The target is shikimate kinase from Pseudomonadota.

Target sequence: MTRSENIYLVGLMGAGKTTIGRQLARALKLPFYDSDKAIEERTGVDIPTIFEFEGEEGFRDREQKMIQQLTQMEGIVLATGGGAILREENRRLLKENGFIVYLQCSVERILERTRRDTQRPLLKTDNPRDRIESLFAQREPLYLSCADFKIDTGVMQSKEVVSHILEEYNSVNR

Starting binder sequence: SNEWWKKLFAVLLKQRLKKEGLDSKFDEEELEELIDEVFPEFLDFLEEMGLSTDLEVWDASDFKAVAQVFLDEYFKKAQQ

Predicted structure:
Amino acid sequence: MTRSENIYLVGLMGAGKTTIGRQLARALKLPFYDSDKAIEERTGVDIPTIFEFEGEEGFRDREQKMIQQLTQMEGIVLATGGGAILREENRRLLKENGFIVYLQCSVERILERTRRDTQRPLLKTDNPRDRIESLFAQREPLYLSCADFKIDTGVMQSKEVVSHILEEYNSVNR
Amino acid sequence: SNEWWKKLFAVLLKQRLKKEGLDSKFDEEELEELIDEVFPEFLDFLEEMGLSTDLEVWDASDFKAVAQVFLDEYFKKAQQ
Repeated sequence: MTRSENIYLVGLMGAGKTTIGRQLARALKLPFYDSDKAIEERTGVDIPTIFEFEGEEGFRDREQKMIQQLTQMEGIVLATGGGAILREENRRLLKENGFIVYLQCSVERILERTRRDTQRPLLKTDNPRDRIESLFAQREPLYLSCADFKIDTGVMQSKEVVSHILEEYNSVNR
Repeated sequence: SNEWWKKLFAVLLKQRLKKEGLDSKFDEEELEELIDEVFPEFLDFLEEMGLSTDLEVWDASDFKAVAQVFLDEYFKKAQQ
């Protein structure tokens, strides 16, 4: 299986990974997987229970194991959890085995612009907005580093997003 | 649905109570009442931050990360 026959969606919550992923899968006549749902189906245990008994590291271990399995499949569309790219091994598996689309939403763009405004000094406090901005800022370079294609889903409808992704996918998957 | 996400939030809240040394101060009924009180506050927090309160667009990883920020704020205020 070549890397370009699989499509992997990365990005933060609200970016439309599941909605766009299902539409892409239907258009390409490929199976669709959501890594969170696949974990629950494989283990027979819901994710809240995994967090309760195994903590975050247990969840991350299961997520990594699931990504290892899914990236070895041929011709799938996969929506990944927003934190899946935090582990280097997951980034490697995705980059080696498929076409990665970073779905960026308008909320991320708003936070990015605020971070770049140095004319108004941000209060150096423990306020929750700064902490959320920091959390998301940690992820943006990782999404960009592994993505083959980036598209802003906050400014267009899902059908248009899907059309642009298909165009790019077909142009590289010749 | 919100029930699955409320369950995940409840797990995170319980873990925070244990970290704060407060888990023994709540029986099961009192804990359920606390979850019912705090979860709507978390949804309000999401709205204040400009984040979607349509939880169907979330994944577990992002939910947990943002919920931890909220819980840090919640317990910081509770200790004033």

Every structure and binding outcome described here is computed rather than measured.

What do Trp4Tyr and Trp58Tyr do to the starting binder, our first incumbent? Trp4, in helix 1, hydrogen-bonds to the target's Glu40 and rests against Ile47 and Pro48. Trp58, in a loop, touches the target's Met13.

Prediction: The variant binds better and becomes the incumbent. The tyrosines keep these contacts except the one with Ile47. Smaller aromatic rings apparently suffice, though the contacts do not explain the gain.

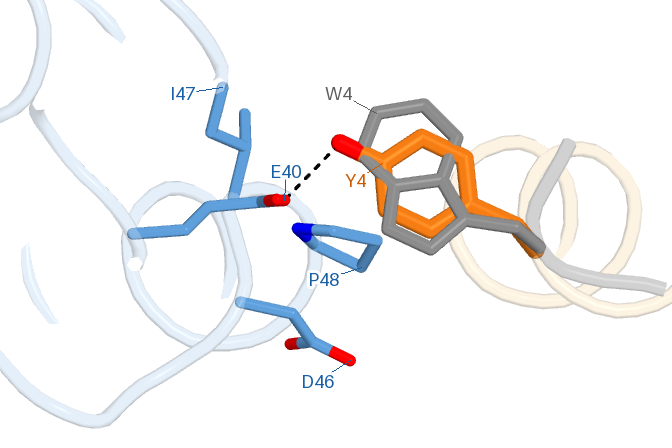
Trp4Tyr beside the target's Glu40, Ile47 and Pro48, with the old side chain gray, the new one orange and target residues blue. The close-ups each come from a single predicted structure, whose polar contacts are dashed; the discussion ignores those that don't recur across predictions.

What happens with Val11Leu and Leu51Phe? Val11, in helix 1, meets the target's Pro48, Phe51 and Glu52, while the binder's loop residue Leu51 touches the target's Ile132.

Prediction: Binding is far worse, so the incumbent stays. The new phenylalanine adds the target's Met13, Val107 and Phe136, but Leu11 loses the target's Phe51, as does a hydrogen bond from the binder's Gln15. Extra bulk may unseat helix 1.

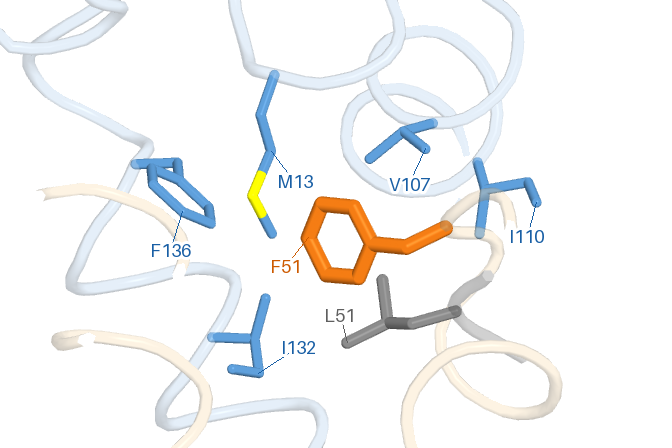
Leu51Phe among the target's Met13, Val107, Ile132 and Phe136.

How does the binder respond to Asp59Gln and Ala65Asp? Loop residue Asp59 forms a salt bridge with the target's Lys17 but lies near the like-charged Asp36. Ala65, in helix 3, grazes the target's Leu135.

Prediction: Binding is about the same, and neither change is kept. In a shifted pose, Gln59 hydrogen-bonds to the target's Lys17 and Asp34, while Asp65 pairs with the target's Arg139 but approaches Glu56. Electrostatic gains and losses may cancel.

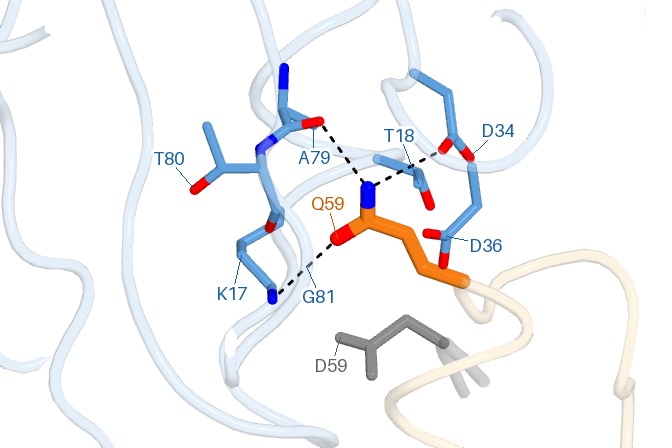
Asp59Gln near the target's Lys17, Asp34, Asp36 and Ala79.

What about Lys64His alone? Lys64, in helix 3, lies against the target's Phe51 and makes a salt bridge with Glu56.

Prediction: This design binds better and takes over as incumbent. His64 touches both residues without the salt bridge, and the binder's Ala60 gains the target's Phe59. A compact ring may suit this aromatic neighborhood more than a flexible, charged chain.

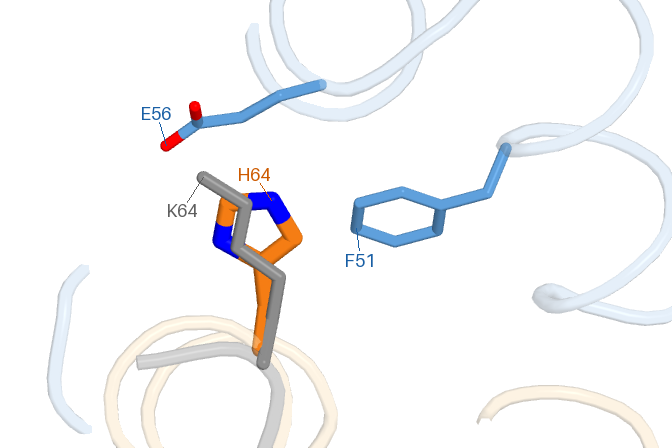
Lys64His with the target's Phe51 and Glu56.

Does Gln68Lys matter? Gln68, in helix 3, has no lasting contact with the target.

Prediction: Binding is essentially unchanged, and the incumbent stands. Lys68 finds no steady partner either, which probably explains the indifference.

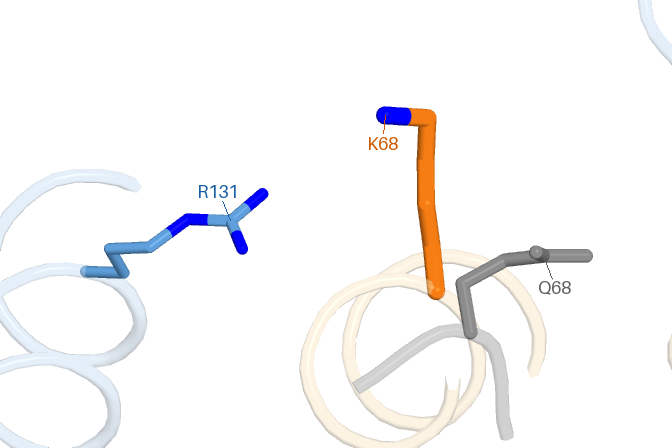
Gln68Lys and the target's Arg131.

Where do Glu48Val and Ala65Lys lead? Glu48, in helix 2, brushes the target's Arg129, and Ala65 brushes the target's Leu135 and Arg139.

Prediction: The pair binds far worse and is dropped. No reliable pose emerges, so new contacts cannot be read. Removing an acid near one arginine and adding a base near another could both be unfavorable.

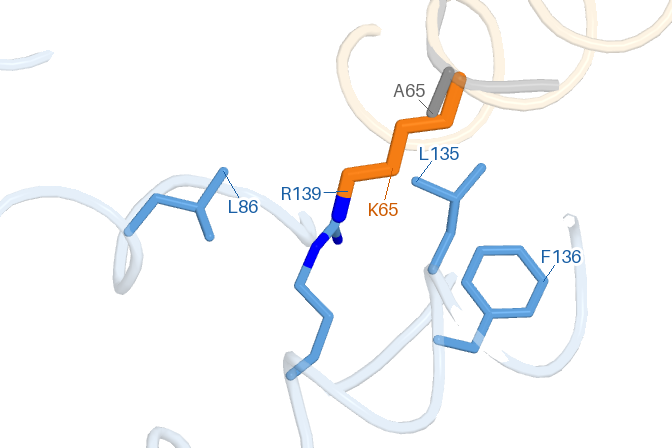
Ala65Lys, laid onto the earlier design's pose, near the target's Leu135, Phe136 and Arg139.

What follows from Leu51His and Glu73Leu? Leu51 sits against the target's Ile132, and Glu73, in helix 3, against the target's Pro128.

Prediction: Binding is much worse, leaving the incumbent in place. His51 trades Ile132 for the target's Met13, while Leu73 keeps Pro128 and adds the target's Asp126. Both rings tried at binder position 51 fare poorly, suggesting a preference for leucine, though neither is tested alone.

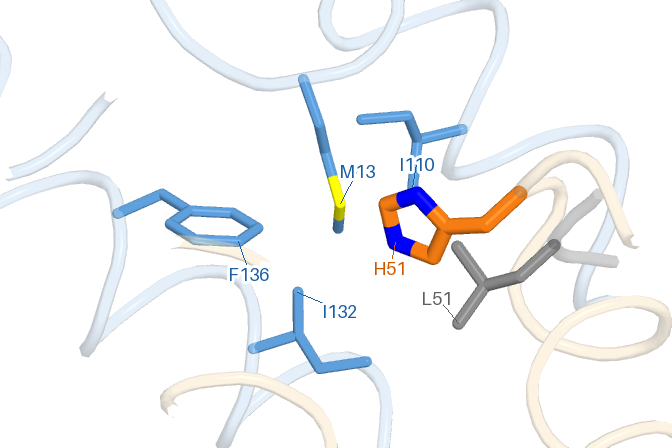
Leu51His among the target's Met13, Ile132 and Phe136.

How do Leu8Ala and Val11Thr play out? In helix 1, Leu8 covers the target's Pro48 and Phe51, and Val11 now meets the target's Phe51 and Glu52.

Prediction: The variant binds far worse and is set aside. Ala8 hardly reaches Pro48, Thr11 touches only that proline, and the binder's Tyr4 and Lys7 lose it. Smaller or more polar side chains probably leave this hydrophobic patch poorly covered.

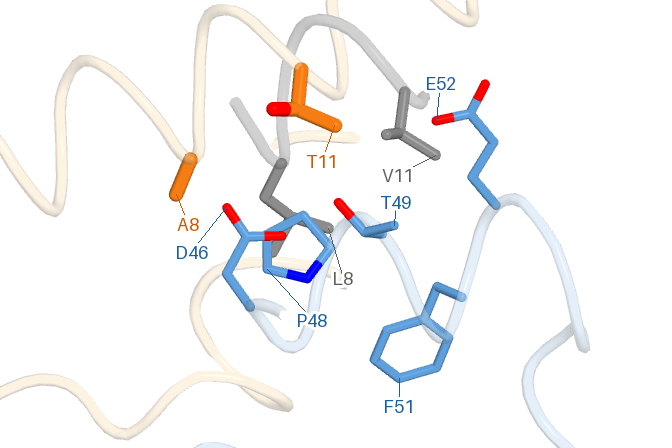
Val11Thr and Leu8Ala facing the target's Pro48, Phe51 and Glu52.

What comes of Leu8Ile and Ser61Asp? Leu8 contacts the target's Pro48 and Phe51, and Ser61, in helix 3, hydrogen-bonds to the target's Arg60.

Prediction: Binding is far worse, and the incumbent holds. Ile8 keeps the same partners. Asp61 makes a salt bridge with Arg60 and hydrogen bonds to the target's Gly83 and Ala84 backbone, but nears Glu63. Burying a charge beside another acid may cost more than those bonds return, and branched isoleucine may also fit less well.

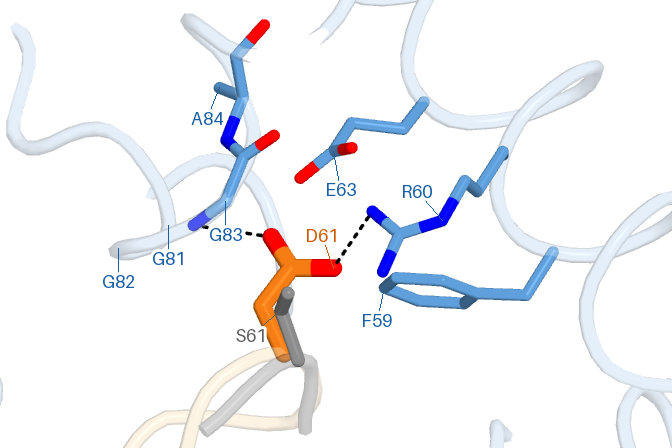
Ser61Asp beside the target's Arg60, Glu63, Gly83 and Ala84.

What is the effect of Phe45His and Glu48Asp, both in helix 2? Phe45 leans on the target's Pro128 and Ile132, and Glu48 only skims the target's Arg129.

Prediction: These changes bind worse and are not carried forward. His45 retains Pro128 but loses Ile132, and the shorter Asp48 has no steady partner. Lost hydrophobic contact is a plausible cause.

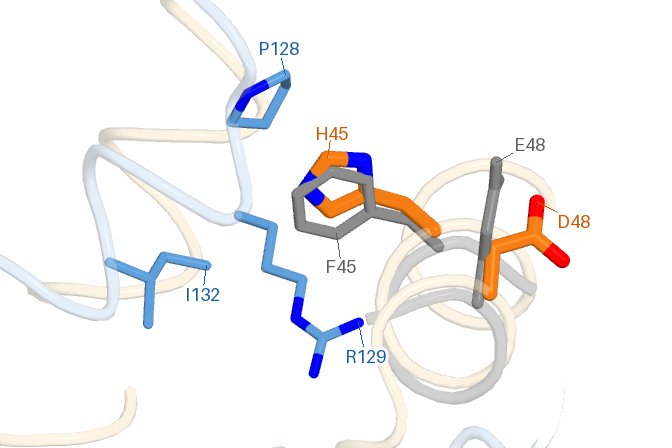
Phe45His and Glu48Asp near the target's Pro128, Arg129 and Ile132.

And Ala60Gly? Ala60, at the start of helix 3, hydrogen-bonds through its backbone to the target's Asp36 and nestles against Ile47 and Phe59.

Prediction: Binding is worse, so alanine stays. Gly60 preserves the hydrogen bond but loses both nonpolar contacts. The methyl group likely fills a small hollow, and glycine may also loosen the helix.

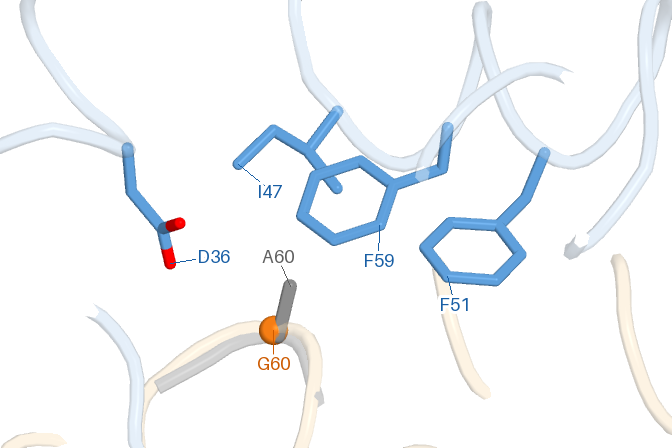
Ala60Gly with the target's Asp36, Ile47 and Phe59.

How do Lys7Ser and Ser61Trp fare? Lys7, in helix 1, forms a salt bridge with the target's Asp46 and touches Pro48. Ser61 hydrogen-bonds to the target's Arg60.

Prediction: The design binds far worse and is discarded. Its placement is too uncertain to assign contacts. Serine is too short to replace the lysine, and tryptophan may overcrowd position 61, but the two effects cannot be separated.

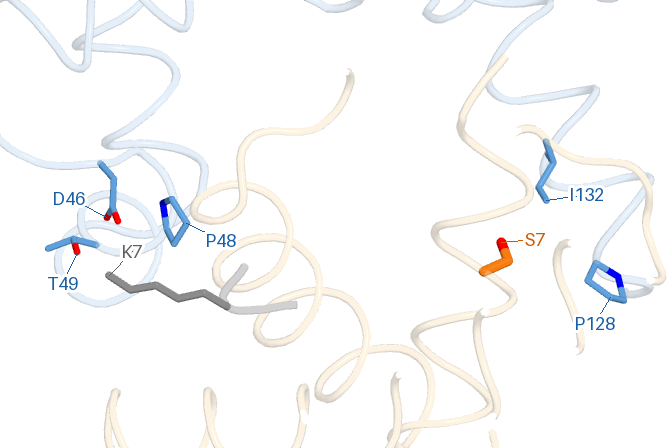
Lys7Ser, laid onto the earlier design's pose, near the target's Asp46, Pro48 and Thr49.

What do Ala65Tyr and Val69Leu bring to helix 3? Ala65 lightly touches the target's Leu135 and Arg139, and Val69 contacts the target's Pro128, Arg131 and Ile132.

Prediction: They bind worse than the incumbent, which remains. Tyr65 reaches Leu135, but Leu69 loses Pro128 and the pose shifts, breaking the salt bridge between the binder's Lys7 and the target's Asp46. The combined bulk may push the binder out of register.

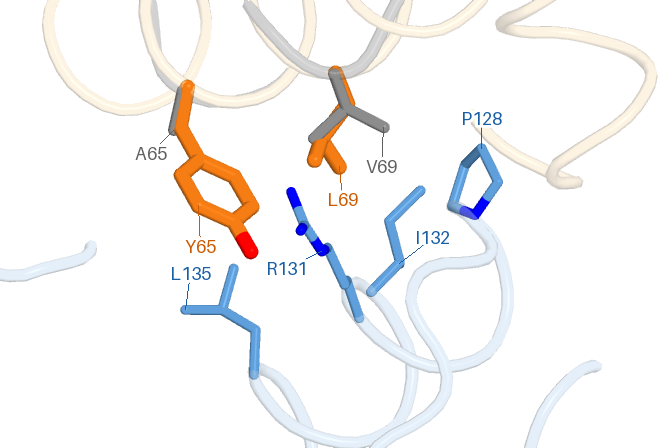
Val69Leu and Ala65Tyr, with the old binder laid onto the new pose, by the target's Pro128, Arg131, Ile132 and Leu135.

What happens with Leu8Met and Asp62Leu? Leu8 rests on the target's Pro48 and Phe51. Asp62, in helix 3, hydrogen-bonds to the backbone of the target's Met13 and pairs with Arg139.

Prediction: Binding hardly differs, and the incumbent is retained. Met8 keeps both partners, while Leu62 exchanges the polar bonds for contact with the target's Leu12, Met13 and Phe136. Hydrophobic burial may make up for the lost salt bridge.

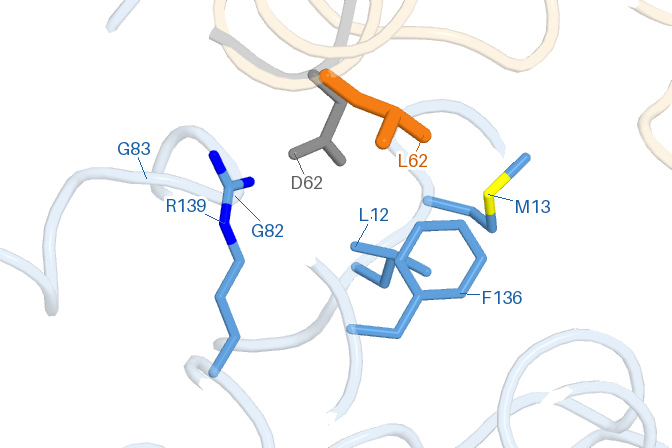
Asp62Leu among the target's Leu12, Met13, Phe136 and Arg139.

Where do Tyr58Asn and Ala60Val take us? Tyr58 touches the target's Met13, and Ala60 contacts the target's Asp36, Ile47 and Phe59.

Prediction: Binding is worse, and both changes are dropped. Asn58 leaves Met13 to hydrogen-bond with the target's Thr18 and Asp34. Val60 touches the target's Ile47 and Phe51 but loses Phe59 and the bond to Asp36. Taken with the glycine round, this suggests a space sized for alanine.

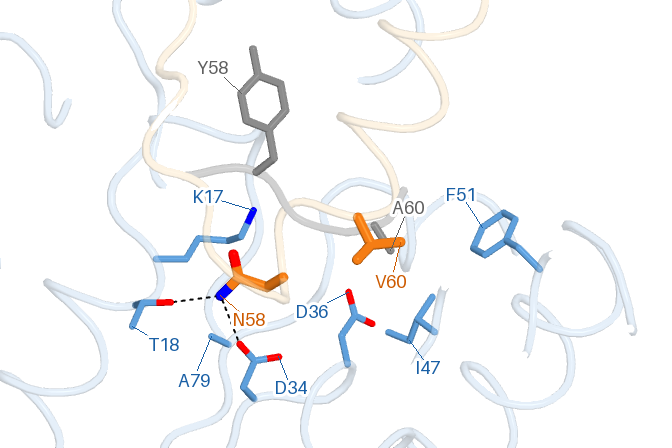
Ala60Val and Tyr58Asn near the target's Thr18, Asp34, Asp36, Ile47 and Phe51.

What results from Met49Val and Ala65Val? Met49, in helix 2, lies along the target's Pro128, Arg129 and Ile132, while Ala65 makes only glancing contact with the target's Leu135 and Arg139.

Prediction: The variant binds better and is the new incumbent. Val49 keeps only Arg129, with a backbone hydrogen bond to it. Val65 meets the target's Leu135 and Phe136, and the binder's Asp62 and Val66 also gain Phe136. A modest hydrophobic group may fill this spot better than the charged or bulky ones tried, though the credit belongs to the pair.

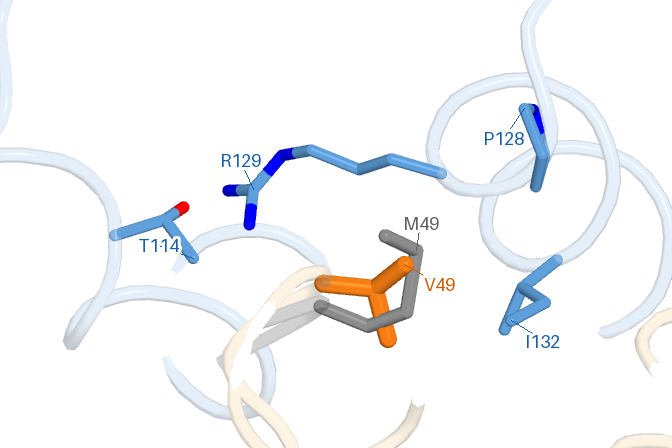
Met49Val beside the target's Pro128, Arg129 and Ile132.

Does Glu30Gln make a difference? Glu30, in helix 2, has no persistent target contact.

Prediction: Binding stays about level, so the change is not adopted. Gln30 is also away from the interface, where its lost charge presumably matters little.

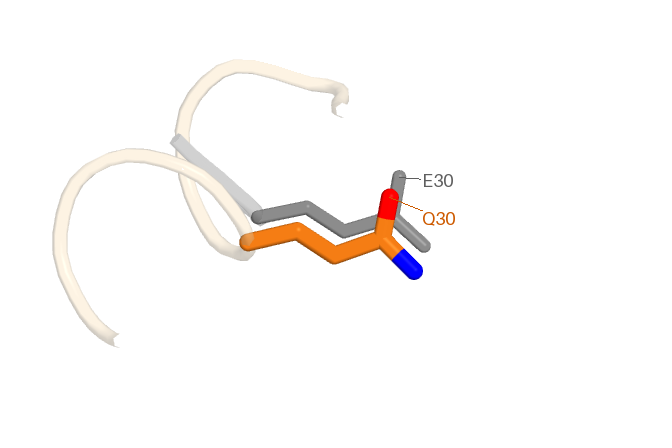
Glu30Gln, with no target residue close enough to be drawn.

What about Ala10Gly and Val57Glu? Ala10, in helix 1, has no steady target partner, and loop residue Val57 now just grazes the target's Met13 and Gly14.

Prediction: Binding is much the same, and the incumbent stays. Gly10 remains without a partner, and Glu57 makes a backbone-to-backbone hydrogen bond with Gly14. Such a bond needs no particular side chain, which may explain the tolerance.

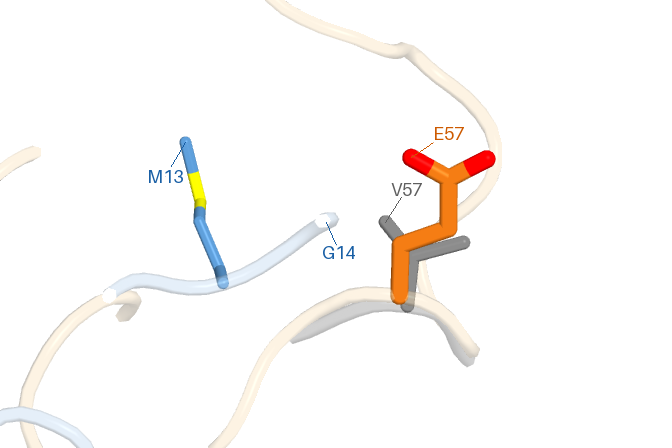
Val57Glu next to the target's Met13 and Gly14.

The best design overall carries Trp4Tyr, Met49Val, Trp58Tyr, Lys64His and Ala65Val. It is predicted to bind far better than the starting binder, with a confidently modelled interface.

Final sequence: SNEYWKKLFAVLLKQRLKKEGLDSKFDEEELEELIDEVFPEFLDFLEEVGLSTDLEVYDASDFHVVAQVFLDEYFKKAQQ

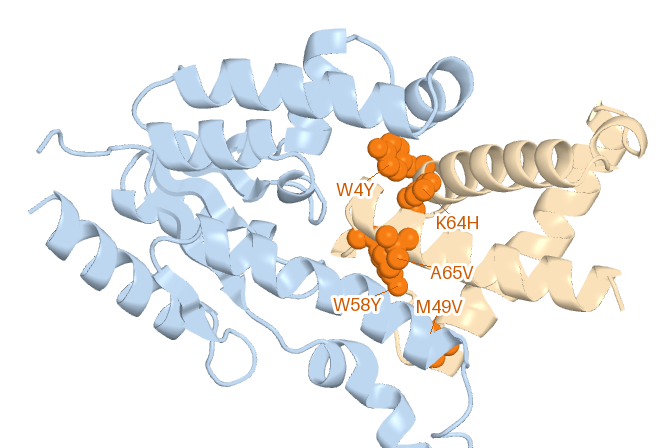
The final complex, with the target pale blue, the binder pale orange and side chains that differ from the start as orange spheres.

So what does this target want? Around its Pro48 and Phe51, the predictions favor close hydrophobic cover from the binder's Tyr4, Leu8 and Val11, with histidine at 64. At the edges, the binder's Tyr4 and Lys7 bond to the target's Glu40 and Asp46.

Near the target's glycine-rich loops, they favor a binder with an aromatic at 58, alanine at 60 and a small, neutral serine at 61. The binder's Asp59 and Asp62 pair with the target's Lys17 and Arg139, although variants lacking either charge are predicted to bind about as well.

Along the target's stretch from Pro128 to Phe136, they favor nonpolar binder residues: Phe45, Leu51 and valines at 49, 65 and 69. Remembering that most changes come in pairs, the predictions argue against trimming the helix 1 contacts, rings at 51, acid or bulk at 61, and lysine or tyrosine at 65. Additional contacts alone do not ensure better predicted binding, and the changes tried away from the interface offer little.